A tyrosine on one of the target's helices is the landmark of this binding site, which extends from the helix across neighbouring strands rich in leucine, isoleucine and methionine. The target is a minor tail protein from an unclassified Caudoviricetes phage, possibly just one domain of it, and the binder is an antibody Fv.

Target sequence: MTITETPTYTVRAMADGMILSDLTGGDWESAKSAYAALERYYLNLPDASLATGVTLQLFTESTGYVEYEVTFA

Starting design: VH: QVQLVQSGAEVKKPGASVKVSCKASGYTFNDYLINWVRQAPGQGLEWMGWIFPYGGITNYAQKVQGRVTMTADTSTSTAYMDLRSLRSDDTAVYYCARRKGLIPPDYRLGMDVWGQGTTVTVSS VL: DIVMTQTPLSLSVTPGQPASISCKSSQSVTNSYGISYLYWYLQKPGQPPQLLIYEASNRFSGVPDRFSGSGSGTDFTLKISRVEAEDVGIYYCMQIARSPITFGQGTKVEIK

Predicted structure:
Amino acid sequence: MTITETPTYTVRAMADGMILSDLTGGDWESAKSAYAALERYYLNLPDASLATGVTLQLFTESTGYVEYEVTFA
Amino acid sequence: QVQLVQSGAEVKKPGASVKVSCKASGYTFNDYLINWVRQAPGQGLEWMGWIFPYGGITNYAQKVQGRVTMTADTSTSTAYMDLRSLRSDDTAVYYCARRKGLIPPDYRLGMDVWGQGTTVTVSS
Amino acid sequence: DIVMTQTPLSLSVTPGQPASISCKSSQSVTNSYGISYLYWYLQKPGQPPQLLIYEASNRFSGVPDRFSGSGSGTDFTLKISRVEAEDVGIYYCMQIARSPITFGQGTKVEIK
């Protein structure tokens, strides 16, 4: 019998050796929503250079597979 | 003057819910996360989570995930913490505290302004 | 989770004498640029916590210079060079380098 686990996702923002935020345990839709909100936050900073070096990821917790990623220049 | 003012004390029965408010003034509400930190009688400080009013982004401590909802009303500059399915070990003073946004320079000061605290007592 | 361990948990100090509080983290709270995301708070009786020291060693606005912080990595110290009656309360260290945000157990400082 194959047992299929429901995947959970993490949305992580990181820079400078820090984890700035780590939104764990979400389902796909909530993770996508959180990723989009954080992406919008970083893109709309009053000074774009403030986000330089921030990497935003959405990854599957069970595999570590990165579904979405952006690093802000 | 930067200020966080919380709602008044609450007495609840086990299984009930409580919603604590935190009204901000004197700064740009959307620029700061609101952290919620609680302190059981005679005990230390326990972080419960934060809300970033920008986009309504929330980050909950694992211990309370599933029982807590944090919201913010940007039109009134007020954050809310709703804790459900209360147990006697939820008896604590609940604080809100601001911290600037989600970029490395923002982390400089940590939680610099705290509310006065809201006592929540859960007893049978 | 990063566990923050304070020692001692209680201090009884003669007025005018120094006090020293240790905070040790289970993982480094210092980034690759040498910035420590380690903070000290004082909670006076009946009051919310107030910020004393940010980034391990910087005094927050209005904090007297008798308070100093030091350390990096996993090992941090708060010193009060001459304890005064208004310094009574519980001192906490806090880290924000990694979620979840965690505090030390607190160190109660009293005047004897």

All structures here are computed, and every verdict on binding comes from a predicted score for the interface, not from measurement. Numbering runs sequentially along each chain. Antibody residues are marked VH or VL, and unmarked residues belong to the target. Each design is made from, and compared with, the best one so far, called the parent sequence.

## Design 1

What does VH L102M, in CDR-H3, do to the starting design?

It scores about level with it. VH Leu102 hydrogen-bonds through its backbone to the target's Tyr41 and Tyr42. Methionine keeps the bond to Tyr42, gives up the one to Tyr41 and reaches Leu38 with its flexible side chain. These changes may roughly cancel, and the parent sequence stays as it is.

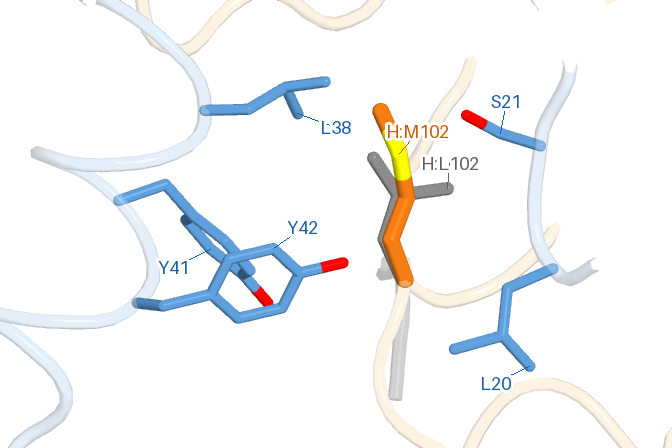
VH L102M near Leu20, Ser21, Leu38, Tyr41 and Tyr42, with the old side chain in gray, the new one in orange and target residues in blue. Dashes in these pictures mark polar contacts in a single prediction; the text goes by what most predictions agree on, which may be fewer bonds.

## Design 2

How does removing a hydroxyl from CDR-H3 with VH Y107F affect the prediction?

The score is essentially unchanged. VH Tyr107 lies against Met18 and Leu20 and forms a hydrogen bond to the Leu20 backbone. Phenylalanine preserves the nonpolar contacts without that bond, which suggests that the bond adds little. The mutation is not kept.

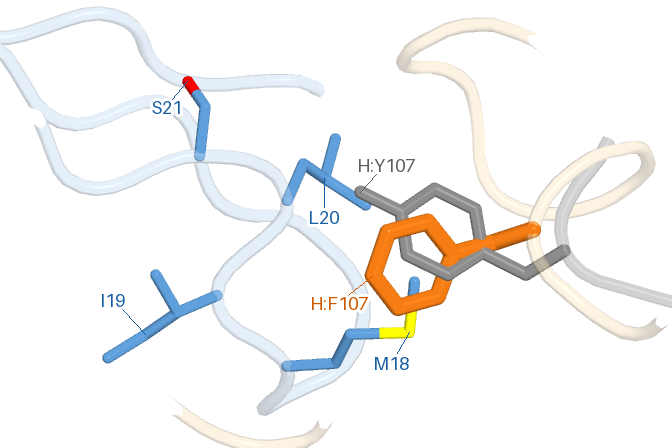
VH Y107F beside the target's Met18, Ile19, Leu20 and Ser21.

## Design 3

How does an aromatic ring fare in CDR-H3, with VH L102F?

This design is superior by the score and becomes the parent sequence. Leucine's contribution comes through its backbone, whereas phenylalanine holds the backbone bond to Tyr42 and also rests against Ala13, Ser21 and Leu38. The broad ring appears to fill a space between the strands and the helix.

The surroundings adjust too. VH Asp31 gains a hydrogen bond to Tyr41, VH Phe52 meets Leu38 and VH Ile57 meets Ala34, while VH Trp50 leaves Ser21.

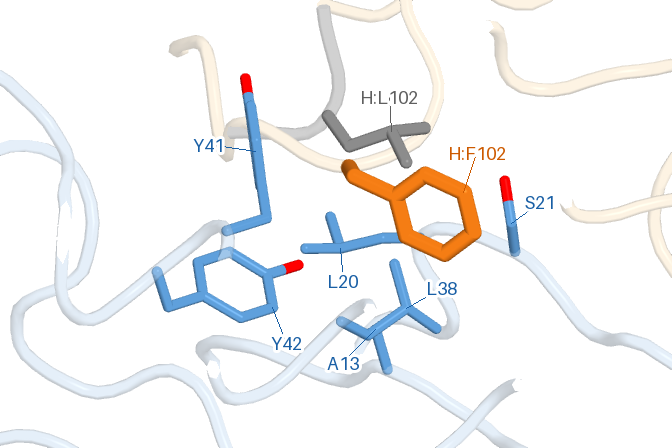
VH L102F among the target's Ala13, Leu20, Ser21, Leu38, Tyr41 and Tyr42.

## Design 4

What follows when the next CDR-H3 residue is exchanged for its isomer, in VH I103L?

The result is a predicted gain, and the mutation is carried forward. Both side chains touch Tyr41, Leu45 and Leu50, and elsewhere VH Arg99 loses a hydrogen bond to Ser21, so the contacts do not explain the gain. Leucine branches farther from the backbone and may simply sit more comfortably in this nonpolar patch.

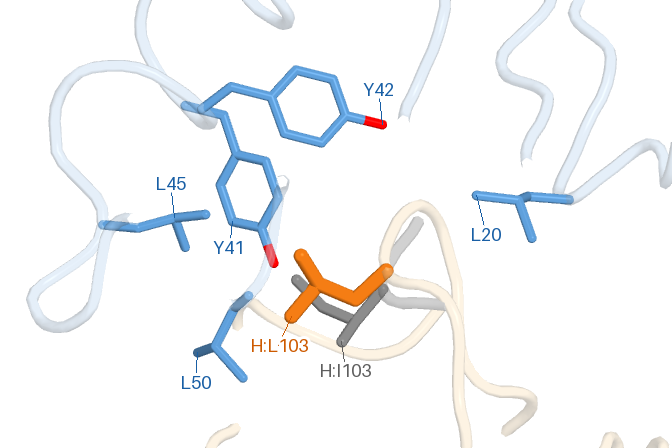
VH I103L with the target's Leu20, Tyr41, Tyr42, Leu45 and Leu50.

## Design 5

How does a larger ring in CDR-L1, VL Y37W, compare with the parent sequence?

It scores below the parent sequence and is dropped. VL Tyr37 only grazes Met18 and Ile19. Tryptophan settles against Ile19, and VH Tyr107 gains contact with Met18 and Leu20. The added contacts leave the loss unexplained, although the bulky indole may be awkward to accommodate beside this strand.

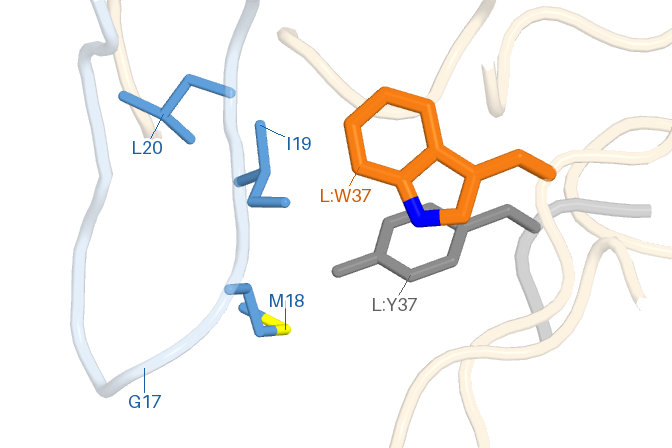
VL Y37W next to the target's Gly17, Met18, Ile19 and Leu20.

## Design 6

With VH Leu103 now in place, what is the effect of VH F102L?

The predicted loss is large, so phenylalanine stays. Leucine retains the backbone bond to Tyr42 but gives up Ala13, Ser21 and Leu38. Also lost are the hydrogen bonds from VH Asp31 to Tyr41 and from the VH Gly101 backbone to Ser21, along with the contact between VH Phe52 and Leu38. VH Tyr107 regains its hold on Leu20, but that does not compensate. The ring seems to support the interface well beyond its own contacts.

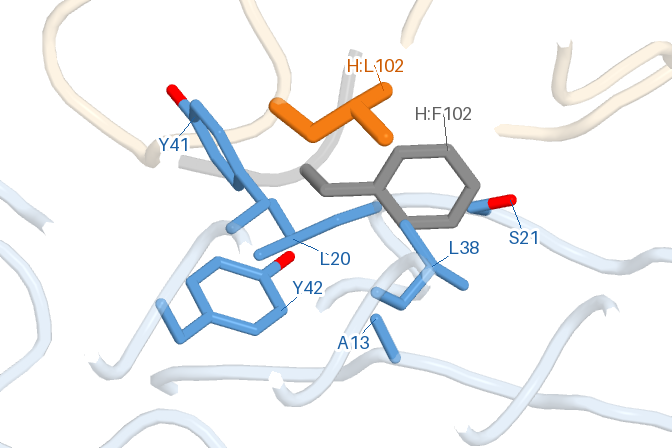
VH F102L shown with the target's Ala13, Leu20, Ser21, Leu38, Tyr41 and Tyr42.

## Design 7

What happens when a CDR-H3 proline becomes glycine, in VH P105G?

The design scores above the parent sequence and replaces it. Neither residue makes lasting contact with the target, so the contacts offer no explanation. Proline restricts the backbone while glycine frees it, and that freedom might help the loop position its neighbouring side chains.

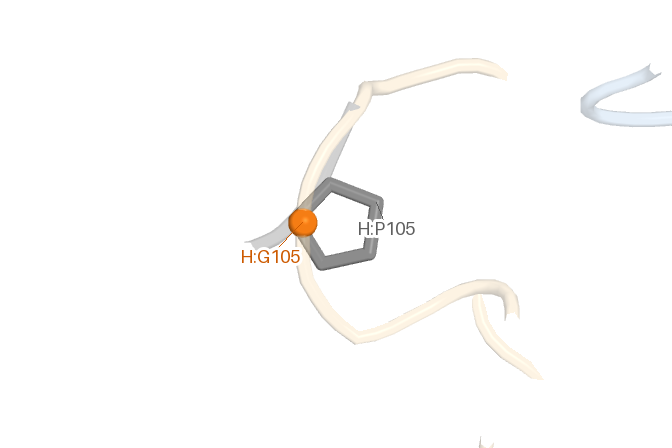
VH P105G, with no target residue near enough to be drawn.

## Design 8

What does tryptophan do at another CDR-L1 position, with VL Y33W?

There is no clear change in the score. Tyrosine and tryptophan both lie against Gly17, in a target loop. Glycine has no side chain to enclose, and the larger ring finds no new partner, which may be why it adds nothing. The parent sequence keeps its tyrosine.

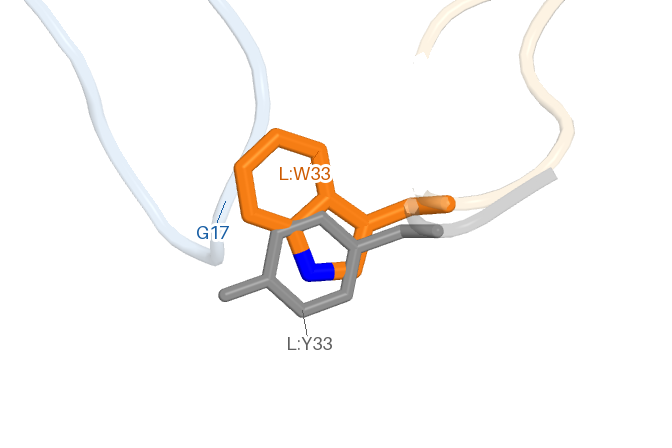
VL Y33W beside the target's Gly17.

## Design 9

How does the design respond to an added hydroxyl in CDR-H2, VH F52Y?

It is far inferior by the score and is discarded. VH Phe52 nestles against Leu38 and Tyr41 on the helix. With tyrosine, the complex cannot be modelled with confidence, so its contacts are unknown. One plausible reading is that the hydroxyl lacks room or a hydrogen-bonding partner in this snug spot.

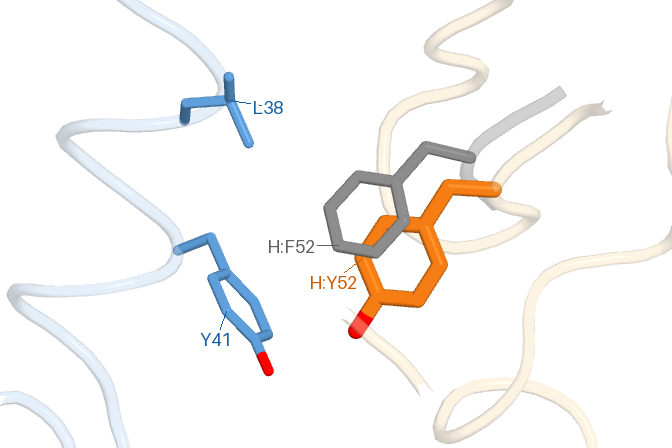
VH F52Y with the target's Leu38 and Tyr41.

## Design 10

What comes of combining VH F102L and VH L103I while VH Gly105 is present?

Together they bring a large predicted loss, and neither is kept. VH Leu102 holds Ser21 and the backbone bond to Tyr42, but lets go of Ala13 and Leu38. VH Ile103 touches Leu50 in addition to the Tyr41 and Leu45 that leucine reaches. The hydrogen bonds from VH Asp31 to Tyr41 and VH Gly101 to Ser21 disappear, and VH Arg108 leaves Met18.

This design cannot divide the loss between its mutations, though design 6 suggests that removing the ring could account for much of it.

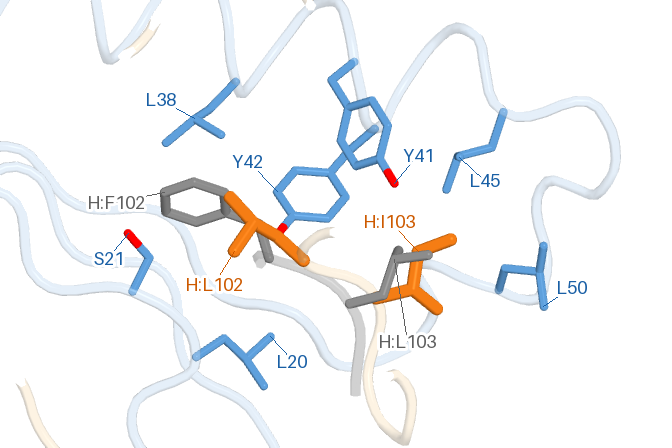
VH F102L and VH L103I among the target's Leu20, Ser21, Leu38, Tyr41, Tyr42, Leu45 and Leu50.

## Design 11

What is the outcome of replacing two CDR-L1 tyrosines at once, with VL Y33G and VL Y37M?

The pair yields a predicted gain, and both mutations enter the parent sequence. VL Tyr33 lies on Gly17, whereas glycine only skims Gly17 and Met18. VL Tyr37 brushes Met18 and Ile19, whereas methionine has no stable target contact.

The new contacts arise nearby. VL Asn31 now presses against Met18 and Ile19 and hydrogen-bonds to the Ile19 backbone, although VH Arg108 loses Met18. Clearing the rings may let CDR-L1 approach the strand more closely, but neither mutation is tested alone, so neither can take the credit.

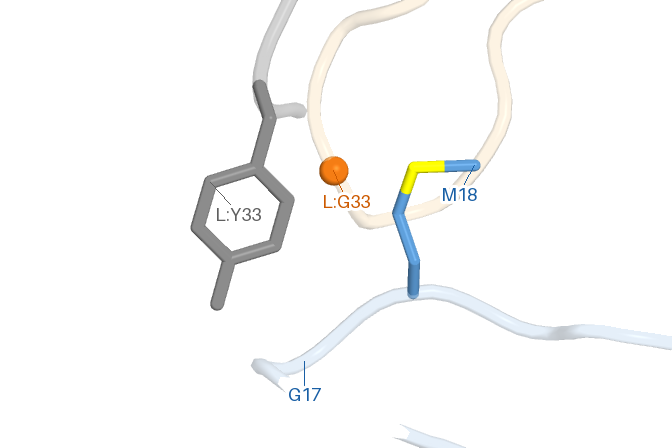
VL Y33G near the target's Gly17 and Met18, with the old binder laid onto the new pose.

## Design 12

How do two nonpolar substitutions fare, VH D31V in CDR-H1 and VL N31L in CDR-L1?

The design falls far below the parent sequence in score and is set aside. Valine cannot reproduce the hydrogen bond from VH Asp31 to Tyr41 and only grazes that residue. Leucine lacks the amide of VL Asn31, loses the bond to the Ile19 backbone and makes only faint contact with Met18 and Ile19.

VL Ser32 also loses its bond to the Gly17 backbone and VH Tyr54 leaves Ala37, while VH Arg108 regains Met18. The missing polar bonds are a likely cause, but each mutation's share is unknown.

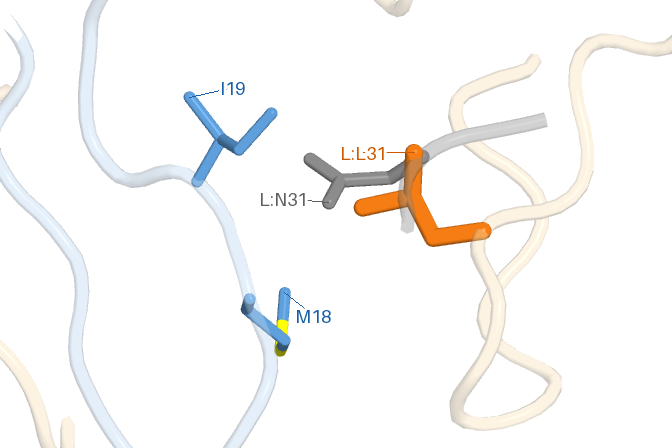
VL N31L beside the target's Met18 and Ile19.

## Design 13

What does the prediction make of VH F102G, which removes this CDR-H3 side chain altogether?

It shows a large loss, and the parent sequence stands. Phenylalanine spans Ala13, Ser21 and Leu38 while its backbone bonds to Tyr42. With glycine, no reliable arrangement of the complex emerges. Glycine could in principle still form the backbone bond, so the result points to the missing side chain, perhaps compounded by a looser loop.

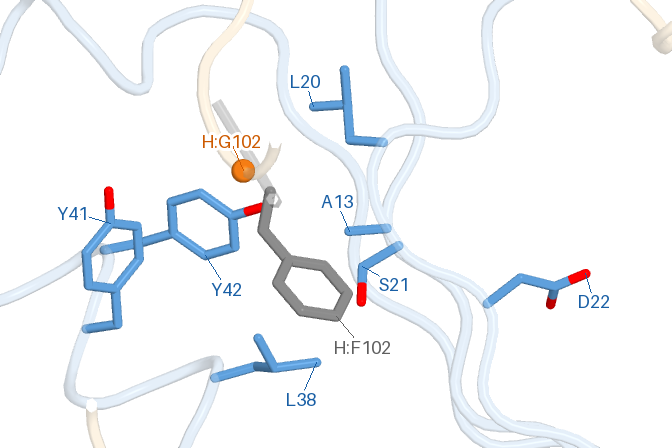
VH F102G with the target's Ala13, Leu20, Ser21, Asp22, Leu38, Tyr41 and Tyr42.

## Design 14

Where does the score go when VH D31P in CDR-H1 is paired with VH F102M in CDR-H3?

It drops steeply, and both mutations are left behind. Proline has only a glancing contact with Tyr41 in place of aspartate's hydrogen bond. Methionine keeps Ser21, Leu38 and the backbone bond to Tyr42 but misses Ala13. CDR-H2 shifts as well: VH Ile57 trades Ala34 for Leu23, VH Tyr54 leaves Ala37 and VH Asn59 leaves Leu23.

Either mutation could contribute. Among the residues tried at VH position 102, only phenylalanine is seen to reach Ala13.

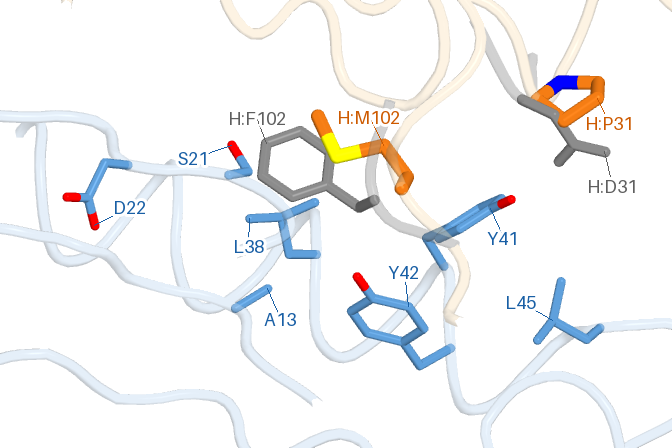
VH F102M and VH D31P among the target's Ala13, Ser21, Asp22, Leu38, Tyr41, Tyr42 and Leu45.

## Design 15

What does VH D31M, in CDR-H1, do on its own?

By the score it is greatly inferior, and it is not adopted. Methionine brushes Tyr41 and Leu50 but loses aspartate's hydrogen bond to Tyr41. The bonds from VH Gly101 to Ser21 and VL Asn31 to Ile19 go too, as does the contact of VH Tyr54 with Ala37.

Here a change at VH position 31 is enough for a large predicted loss. Valine, proline and methionine all lack the bond to Tyr41, which suggests that aspartate helps fix the antibody's orientation.

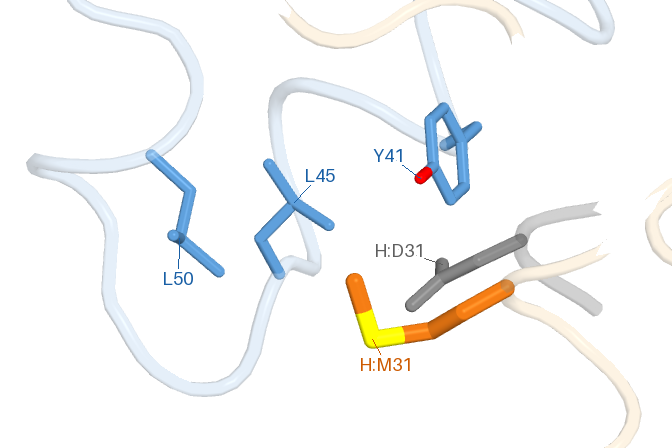
VH D31M near the target's Tyr41, Leu45 and Leu50.

## What the target asks of a binder

The best design overall is design 11, which scores far above the start and has a confidently predicted interface. It carries VH L102F, I103L and P105G, together with VL Y33G and Y37M.

Final sequence: VH: QVQLVQSGAEVKKPGASVKVSCKASGYTFNDYLINWVRQAPGQGLEWMGWIFPYGGITNYAQKVQGRVTMTADTSTSTAYMDLRSLRSDDTAVYYCARRKGFLPGDYRLGMDVWGQGTTVTVSS VL: DIVMTQTPLSLSVTPGQPASISCKSSQSVTNSGGISMLYWYLQKPGQPPQLLIYEASNRFSGVPDRFSGSGSGTDFTLKISRVEAEDVGIYYCMQIARSPITFGQGTKVEIK

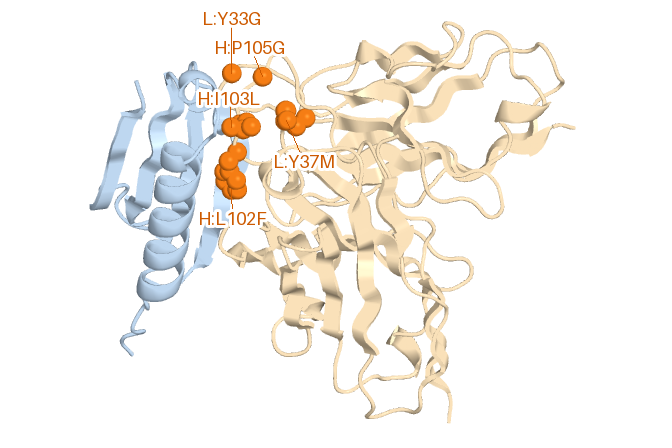
The whole final complex, with the target in pale blue, the binder in pale orange and the side chains that differ from the start as orange spheres.

At the centre of the site, the predictions favor phenylalanine at VH 102, bridging Ala13, Ser21 and Leu38 while its backbone bonds to Tyr42. Around Tyr41 they favor leucine at VH 103, phenylalanine at VH 52 and a hydrogen-bonding aspartate at VH 31. VH Tyr54 and VH Ile57 cover more of the helix in the model, though neither is varied.

Along the strand and its adjoining loop, the favored design offers polar partners to the target's backbone: VL Ser32 for Gly17, VL Asn31 for Ile19 and VH Arg108 for Leu20. The predictions also favor glycine at VH 105 and, as a pair, glycine at VL 33 with methionine at VL 37.

They argue against a smaller or non-aromatic residue at VH 102, a hydroxyl on the ring at VH 52, a nonpolar replacement for VH Asp31 and tryptophan at VL 37. Replacing VL Asn31 with leucine is also suspect, though it is tested only alongside another mutation.